The target is a YbjN domain-containing protein from a Myxococcales bacterium.

Target sequence: MQSSDKLESYMLRMDLPHEPIAGSENTWLVAPENLRHSAIVVRAEDPIVVFTAPVFEVRETTPNREALYRELLVLNEELLHAAYGLQGKQIVLSGALQMENLDFAEFQAMIDDMTLSLDIHLDRLAPWRPENSQEAS

Starting minibinder: GVEILKSEKVSLGSLTVFAVEAENDDGDKAQVLVFLFADDLEVLSEEEIEEYIYDSVEDIFDALSR

The two are predicted to dock like this:
Amino acid sequence: MQSSDKLESYMLRMDLPHEPIAGSENTWLVAPENLRHSAIVVRAEDPIVVFTAPVFEVRETTPNREALYRELLVLNEELLHAAYGLQGKQIVLSGALQMENLDFAEFQAMIDDMTLSLDIHLDRLAPWRPENSQEAS
Amino acid sequence: GVEILKSEKVSLGSLTVFAVEAENDDGDKAQVLVFLFADDLEVLSEEEIEEYIYDSVEDIFDALSR
Repeated sequence: MQSSDKLESYMLRMDLPHEPIAGSENTWLVAPENLRHSAIVVRAEDPIVVFTAPVFEVRETTPNREALYRELLVLNEELLHAAYGLQGKQIVLSGALQMENLDFAEFQAMIDDMTLSLDIHLDRLAPWRPENSQEAS
Repeated sequence: GVEILKSEKVSLGSLTVFAVEAENDDGDKAQVLVFLFADDLEVLSEEEIEEYIYDSVEDIFDALSR
């Protein structure tokens, strides 16, 4: 079974809304129902699968970046399957699993852990999120 | 600088992802994923979105050079 077929079968078993990115056979955008402010990119990169959820961008206006980065490190100690990092200026939550012997329970646990973590951490990271339409509401 | 060779988008939930094929001045090519949250899409013009994509791609290529 191809890696992409296995991953898509897990998404279907979870009833997880998903769409291929740019018609790719190896990359999906997935939207767990409990993840309201982001989504997860799932990308097969044999021998691993990578999960990436964007959180927000660090901008020149982002205050007190030392404290932000310290908070992200503290949050990483609480995470089970993923870690915060930077992709360019974008703060992301990322995890990776080995494709060899990957099963449904491991895939589900990664998606569920990332979803729960982003929800729990939302308020803790709010002081550093850019001012935008969310503040206007 | 960077040159945008191809850009396609997909939206699901609160996120739009632009899959951008780009090349920098050194000839490095990559597909870069640029994220734009739904709240930002509601207020940005097409021109502002294009600029955001360009700047995001450039930042990602700069990060890869470090």

All structures and effects described here come from a computational model, so they are plausible but untested predictions.

## Design 1: G13W

The starting binder is the initial working design. Its Gly13, in the loop after the first strand, makes no stable contact with the target, and G13W replaces it with tryptophan.

The variant shows a large loss of predicted affinity and is dropped. Trp13 rests on target Ala31 and binder Gln31 reaches target Gly23 and Ser24, but binder Leu12 leaves target Pro17. The loop may need backbone angles that glycine adopts most easily.

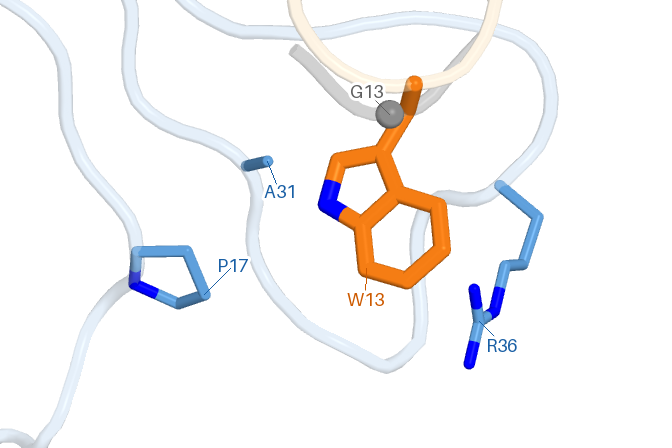
G13W near target Pro17, Ala31 and Arg36, with the old side chain gray, the new one orange and target residues blue. In every panel, a dashed line is a polar contact in that particular model; only those that persist from model to model count as bonds in the text.

## Design 2: L12I

Binder Leu12, on the first strand, lies against target Pro17, His18, Glu19, Leu29, Val30 and Ala31. L12I moves its branch point closer to the backbone.

This variant is predicted to bind far less tightly than the working design. Ile12 keeps those neighbors except Val30. Since the two side chains are isomers, the site probably selects for shape as well as hydrophobicity.

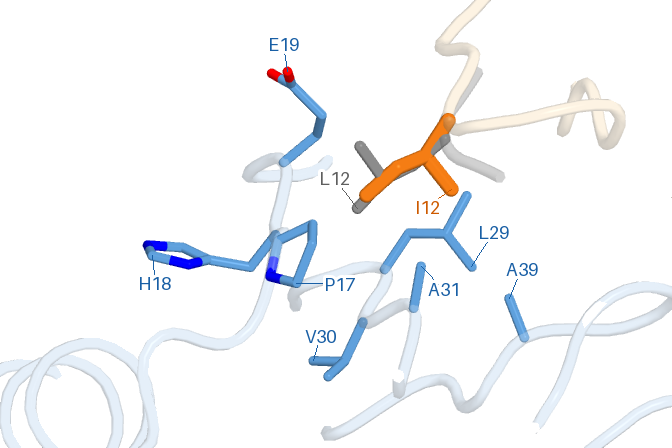
L12I among target Pro17, His18, Glu19, Leu29, Val30 and Ala31.

## Design 3: Y52Q

Tyr52, in the binder's second helix, leans on target Glu57. Y52Q exchanges the ring for a flexible amide.

The variant's computed binding parallels that of the working design, which is kept. Gln52 has no lasting target contact, suggesting that the ring contributes little. Elsewhere, binder Val17 and Ala19 meet target Ile21 and Gly23, while binder Leu33 leaves target Val41.

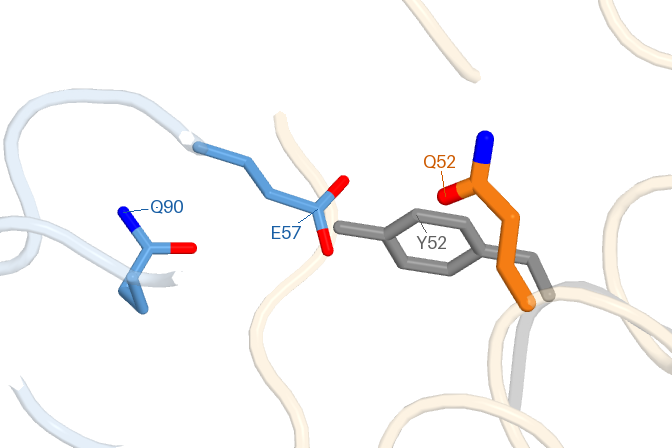
Y52Q beside target Glu57 and Gln90.

## Design 4: F37M

Phe37, on the binder's third strand, sits against target Ser38, Pro54 and Val55. F37M substitutes a flexible hydrophobic chain.

F37M is expected to make a much looser binder. Met37 only grazes target His37 and Ser38, probably because a slender chain cannot cover the surface that a flat ring does.

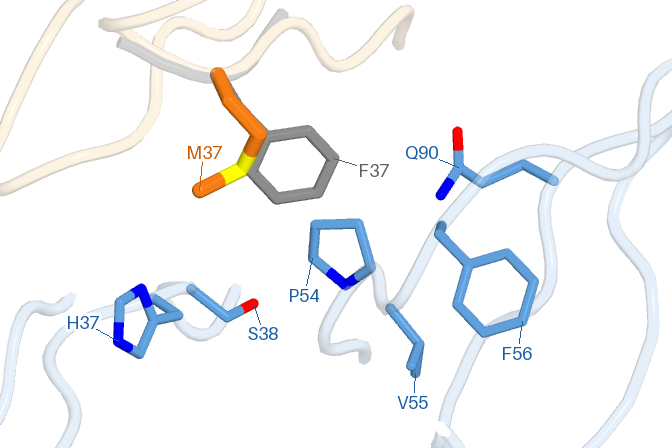
F37M near target His37, Ser38, Pro54 and Val55.

## Design 5: Y52M

Y52M puts methionine in place of the binder's helical Tyr52, which touches target Glu57.

After this substitution, the predicted affinity is about the same, and tyrosine stays. Met52 just brushes Glu57. With both glutamine and methionine tolerated, this contact appears dispensable.

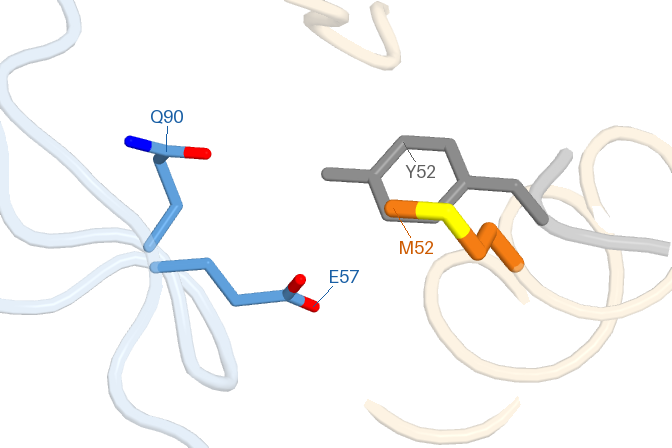
Y52M beside target Glu57 and Gln90.

## Design 6: F37G

F37G removes the binder ring that covers target Ser38, Pro54 and Val55.

The result is a steep drop in predicted affinity. The variant cannot be placed reliably on the target, so its contacts are unknown. Glycine presumably gives up the ring's packing and may also weaken the strand.

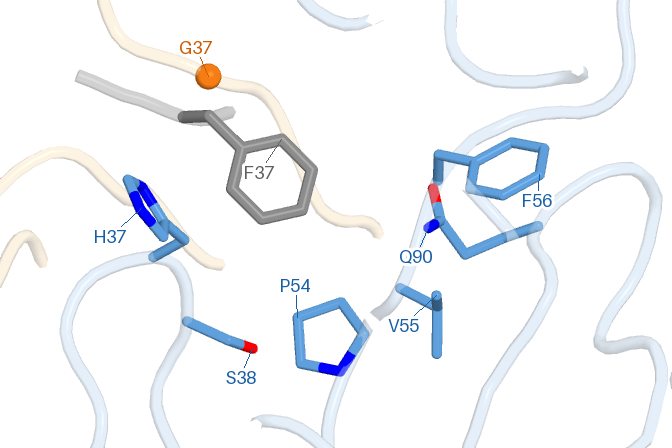
F37G with target Ser38, Pro54, Val55 and Phe56.

## Design 7: V10T

Val10, on the binder's first strand, touches target Glu19 and Ile21. V10T replaces one methyl group with a hydroxyl.

This variant is predicted to bind more tightly and becomes the working design. Thr10 leaves Glu19, keeps Ile21 and hydrogen-bonds to the backbone of target Ala22. Binder Glu8 also gains a hydrogen bond, to the backbone of target Gly23. The shifts at binder Val17, Ala19 and Leu33 recur, but they brought no benefit with Y52Q. The likelier explanation is that a compact polar residue suits this exposed stretch of target backbone.

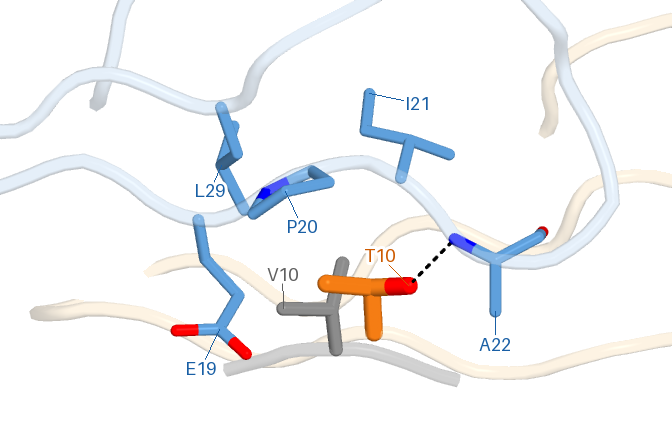
V10T beside target Glu19, Ile21 and Ala22.

## Design 8: I60E

Ile60, in the binder's second helix, contacts target Gln87. I60E introduces a negative charge.

In the model, the variant's binding matches the working design's, and isoleucine is retained. Glu60 finds no consistent partner, binder Leu33 loses a backbone hydrogen bond to Gln87, and binder Asp59 no longer packs against target Lys89. These interactions seem to carry little weight.

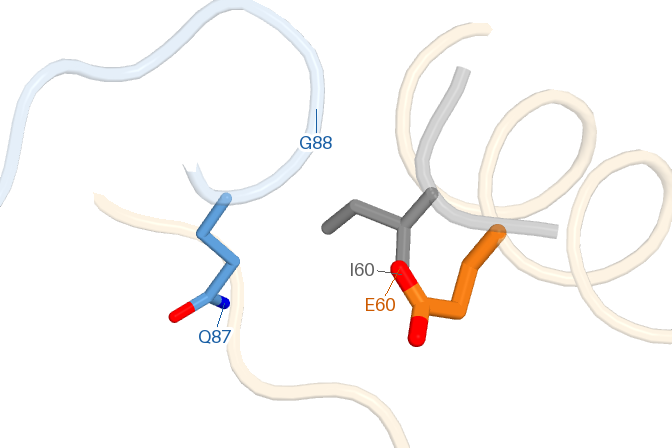
I60E near target Gln87 and Gly88.

## Design 9: L15F

Leu15, on the binder's second strand, fits against target Ala39 and Pro54. L15F enlarges it to an aromatic ring.

L15F is predicted to loosen binding greatly. Phe15 contacts target His37, Ser38 and Ala39 but misses Pro54. Binder Ser14 loses its hold on His37 and its hydrogen bond to the Ser38 backbone, and binder Val17 leaves target Leu29. The ring apparently cannot occupy leucine's place and disturbs its neighbors.

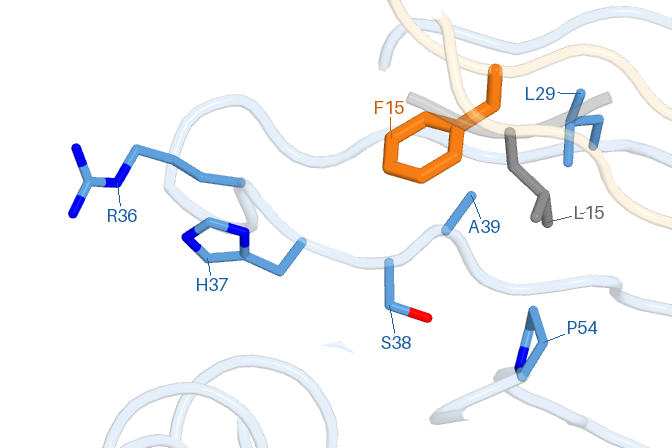
L15F among target His37, Ser38, Ala39 and Pro54.

## Design 10: E8Y

Glu8, on the binder's first strand, lies along target Ala22 and Gly23 and hydrogen-bonds to the Gly23 backbone. E8Y substitutes tyrosine.

After E8Y, the computed affinity is far lower. No dependable bound arrangement emerges, so any explanation is tentative, but tyrosine may be unable to reproduce glutamate's polar fit against this loop.

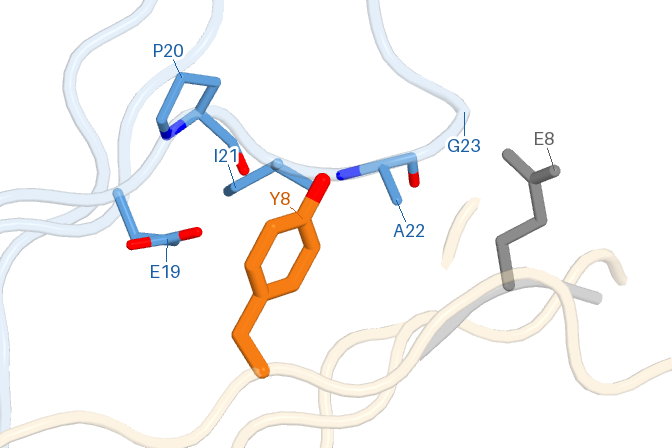
E8Y, laid onto the earlier design's pose, near target Ala22 and Gly23.

## Design 11: E8M

E8M gives the same binder position, beside target Ala22 and Gly23, a nonpolar chain of roughly glutamate's length.

The variant suffers a large predicted loss, and its placement is again uncertain. Ring bulk alone therefore cannot explain both results. The shared loss of the carboxylate is a more plausible cause.

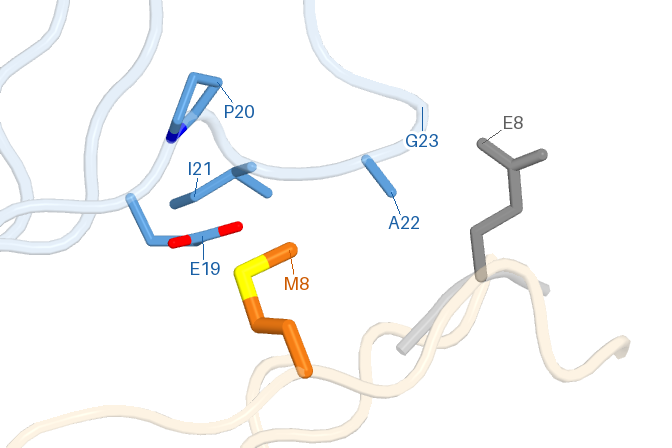
E8M, laid onto the earlier design's pose, near target Ala22 and Gly23.

## Design 12: T10Y

Binder Thr10 touches target Ile21 and hydrogen-bonds to the Ala22 backbone. T10Y puts a much larger hydroxyl-bearing residue on this strand.

This variant is expected to bind much less tightly than the working design. Tyr10 keeps both interactions and adds packing against Ala22. However, binder Glu8 loses its Ala22 contact and its hydrogen bond to target Gly23, and binder Val17 leaves Ile21. The ring probably crowds out its neighbors, so size seems to matter alongside hydrogen bonding.

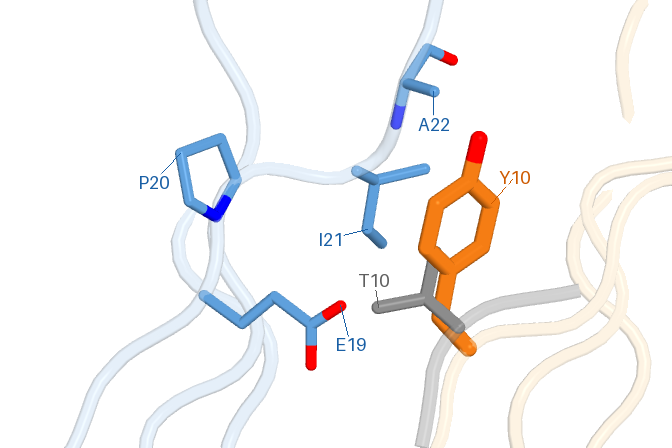
T10Y beside target Ile21 and Ala22.

## Design 13: D59N

Asp59, in the binder's second helix, rests against target Lys89 and forms a salt bridge with it. D59N removes the charge while preserving the shape.

The variant's predicted binding is on a par with the working design's, so aspartate remains. Asn59 still touches Lys89 without the salt bridge, and binder Gln31 loses its packing against target Ser24. Surface ion pairs often contribute little because water competes for both charges, which may apply here.

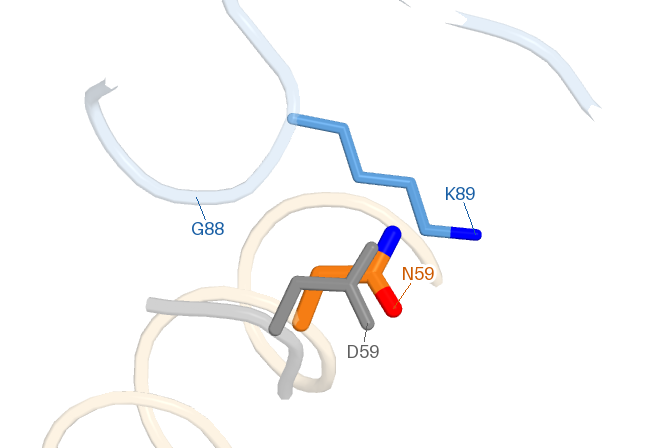
D59N beside target Gly88 and Lys89.

## Design 14: V17Y

Val17, on the binder's second strand, nestles against target Ile21 and Leu29. V17Y introduces a large ring.

V17Y is expected to yield a far weaker binder. The model settles on no trustworthy complex, leaving the new contacts unknown. Plausibly, this hydrophobic patch has room for valine but not for tyrosine and its hydroxyl.

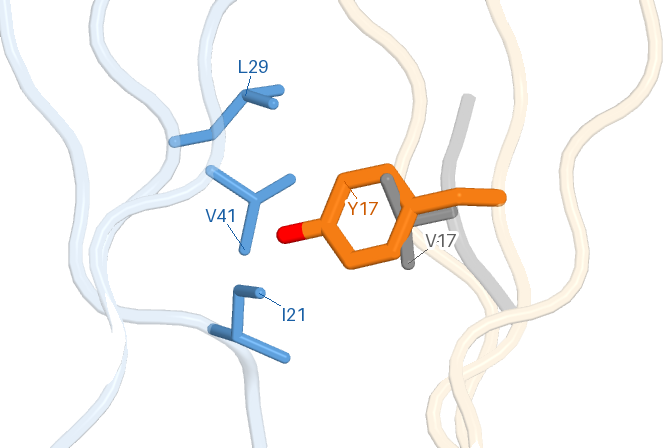
V17Y near target Ile21, Leu29 and Val41.

## Design 15: L15E

L15E places a carboxylate where binder Leu15 meets target Ala39 and Pro54.

After L15E, the predicted affinity is much lower. Like phenylalanine, Glu15 contacts target His37, Ser38 and Ala39 and misses Pro54. It hydrogen-bonds to the Ser38 backbone, but binder Ser14 loses its own bond there and its His37 contact. Two very different replacements thus cause similar disruption, suggesting that both leucine's shape and its nonpolar character matter.

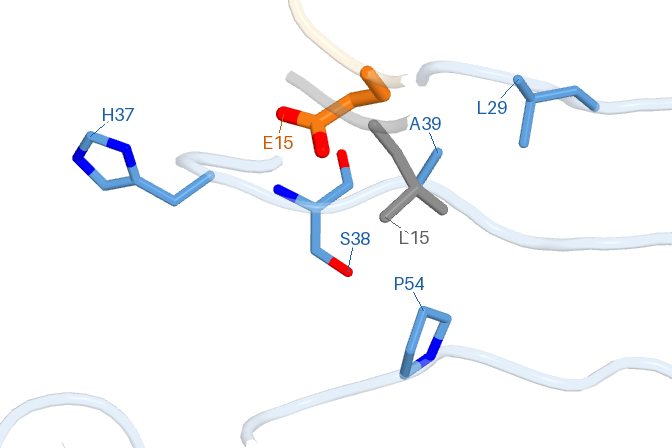
L15E among target His37, Ser38, Ala39 and Pro54.

## Design 16: A63Q

Ala63, late in the binder's second helix, has no regular contact with the target. A63Q lengthens it into an amide.

The variant gains predicted affinity and becomes the working design, carrying V10T with it. Gln63 hydrogen-bonds to the backbone of target Leu86 and Gly88. Glutamine apparently spans a gap that alanine cannot, and its amide can both donate and accept hydrogen bonds. No existing contact is lost.

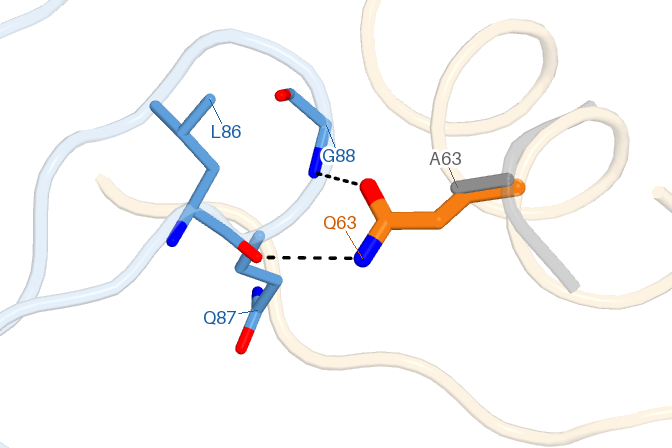
A63Q beside target Leu86, Gln87 and Gly88.

## Design 17: F37I

In the working design, binder Phe37 covers target Ser38, Pro54, Val55 and Phe56. F37I substitutes a branched residue well suited to strands.

This variant is predicted to bind less tightly. Ile37 makes no sustained contact with the target, probably because it is too short to reach the surface under the ring.

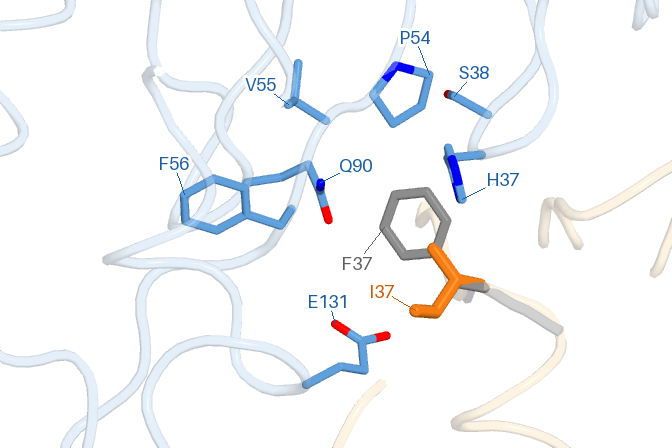
F37I near target Ser38, Pro54, Val55 and Phe56.

## Design 18: F37L

F37L tries leucine in place of the same binder ring, opposite target Ser38 and Pro54 through Phe56.

The variant's modelled binding falls short of the working design's. Leu37 keeps only Ser38. Binder Leu15 and Phe35 gain contacts with target Leu29 and Thr52, while binder Ser14 trades its hydrogen bond to Ser38 for simple packing. Every replacement tried here is smaller and nonaromatic, so the ring's breadth is probably what counts.

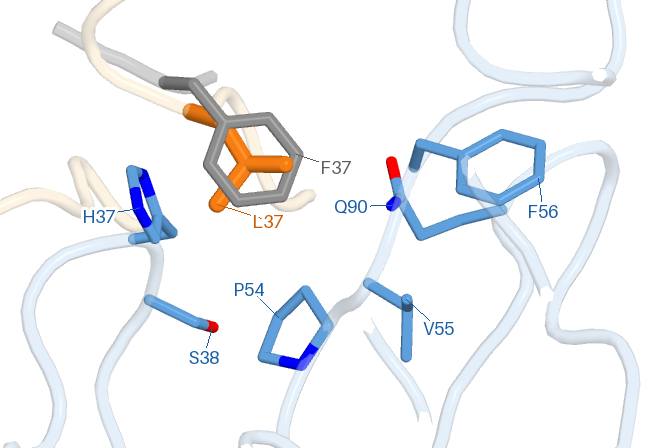
F37L near target Ser38, Pro54, Val55 and Phe56.

## Design 19: Q31A

Gln31, on the binder's third strand, hydrogen-bonds to the target's Gly23 backbone and to Ser24, which it also lies against. Q31A trims it to a methyl group.

Q31A is predicted to leave binding neither tighter nor looser, and glutamine is kept. Ala31 has no persistent target contact. The lost hydrogen bonds may be worth little more than those the same groups make with water.

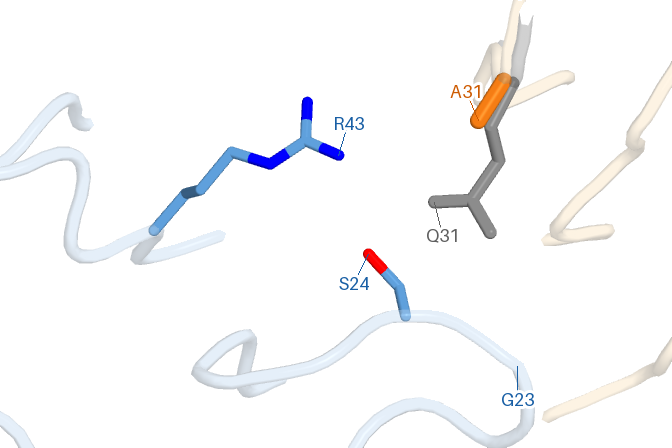
Q31A near target Gly23, Ser24 and Arg43.

## What the target wants

The best design combines V10T and A63Q. It is predicted to bind far better than the starting binder, and its interface is modelled with confidence.

Final sequence: GVEILKSEKTSLGSLTVFAVEAENDDGDKAQVLVFLFADDLEVLSEEEIEEYIYDSVEDIFDQLSR

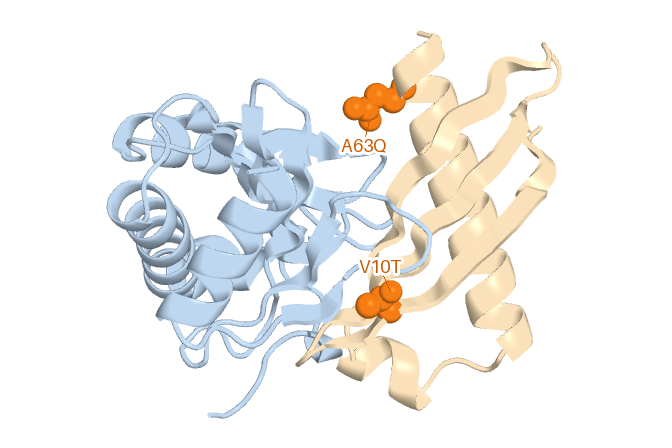
The final complex, with the target pale blue, the binder pale orange and the substituted side chains as orange spheres.

The predictions favor closely fitted hydrophobic side chains on the binder's strands. These are leucine at 12 against target His18, Glu19 and Leu29 through Ala31, leucine at 15 against Ala39 and Pro54, valine at 17 against Ile21 and Leu29, and phenylalanine at 37 across Ser38 and Pro54 through Phe56.

They also favor polar groups that reach the target's backbone: binder Glu8 at target Gly23, Thr10 at Ala22, and Gln63 at Leu86 and Gly88. Binder Ser14, which bonds to the backbone of target Arg36 and Ser38, and Phe35, which lies on Val41 and Pro54, are never varied, so their importance is untested. Binder positions 31, 52, 59 and 60 tolerate the substitutions tried, even though each loses an interaction.

The changes to avoid, according to the model, are large rings at binder positions 10, 13, 15 and 17, isoleucine at 12, a negative charge at 15, loss of the carboxylate at 8, and smaller nonaromatic residues at 37. New contacts appear most useful when they leave their neighbors' fit intact.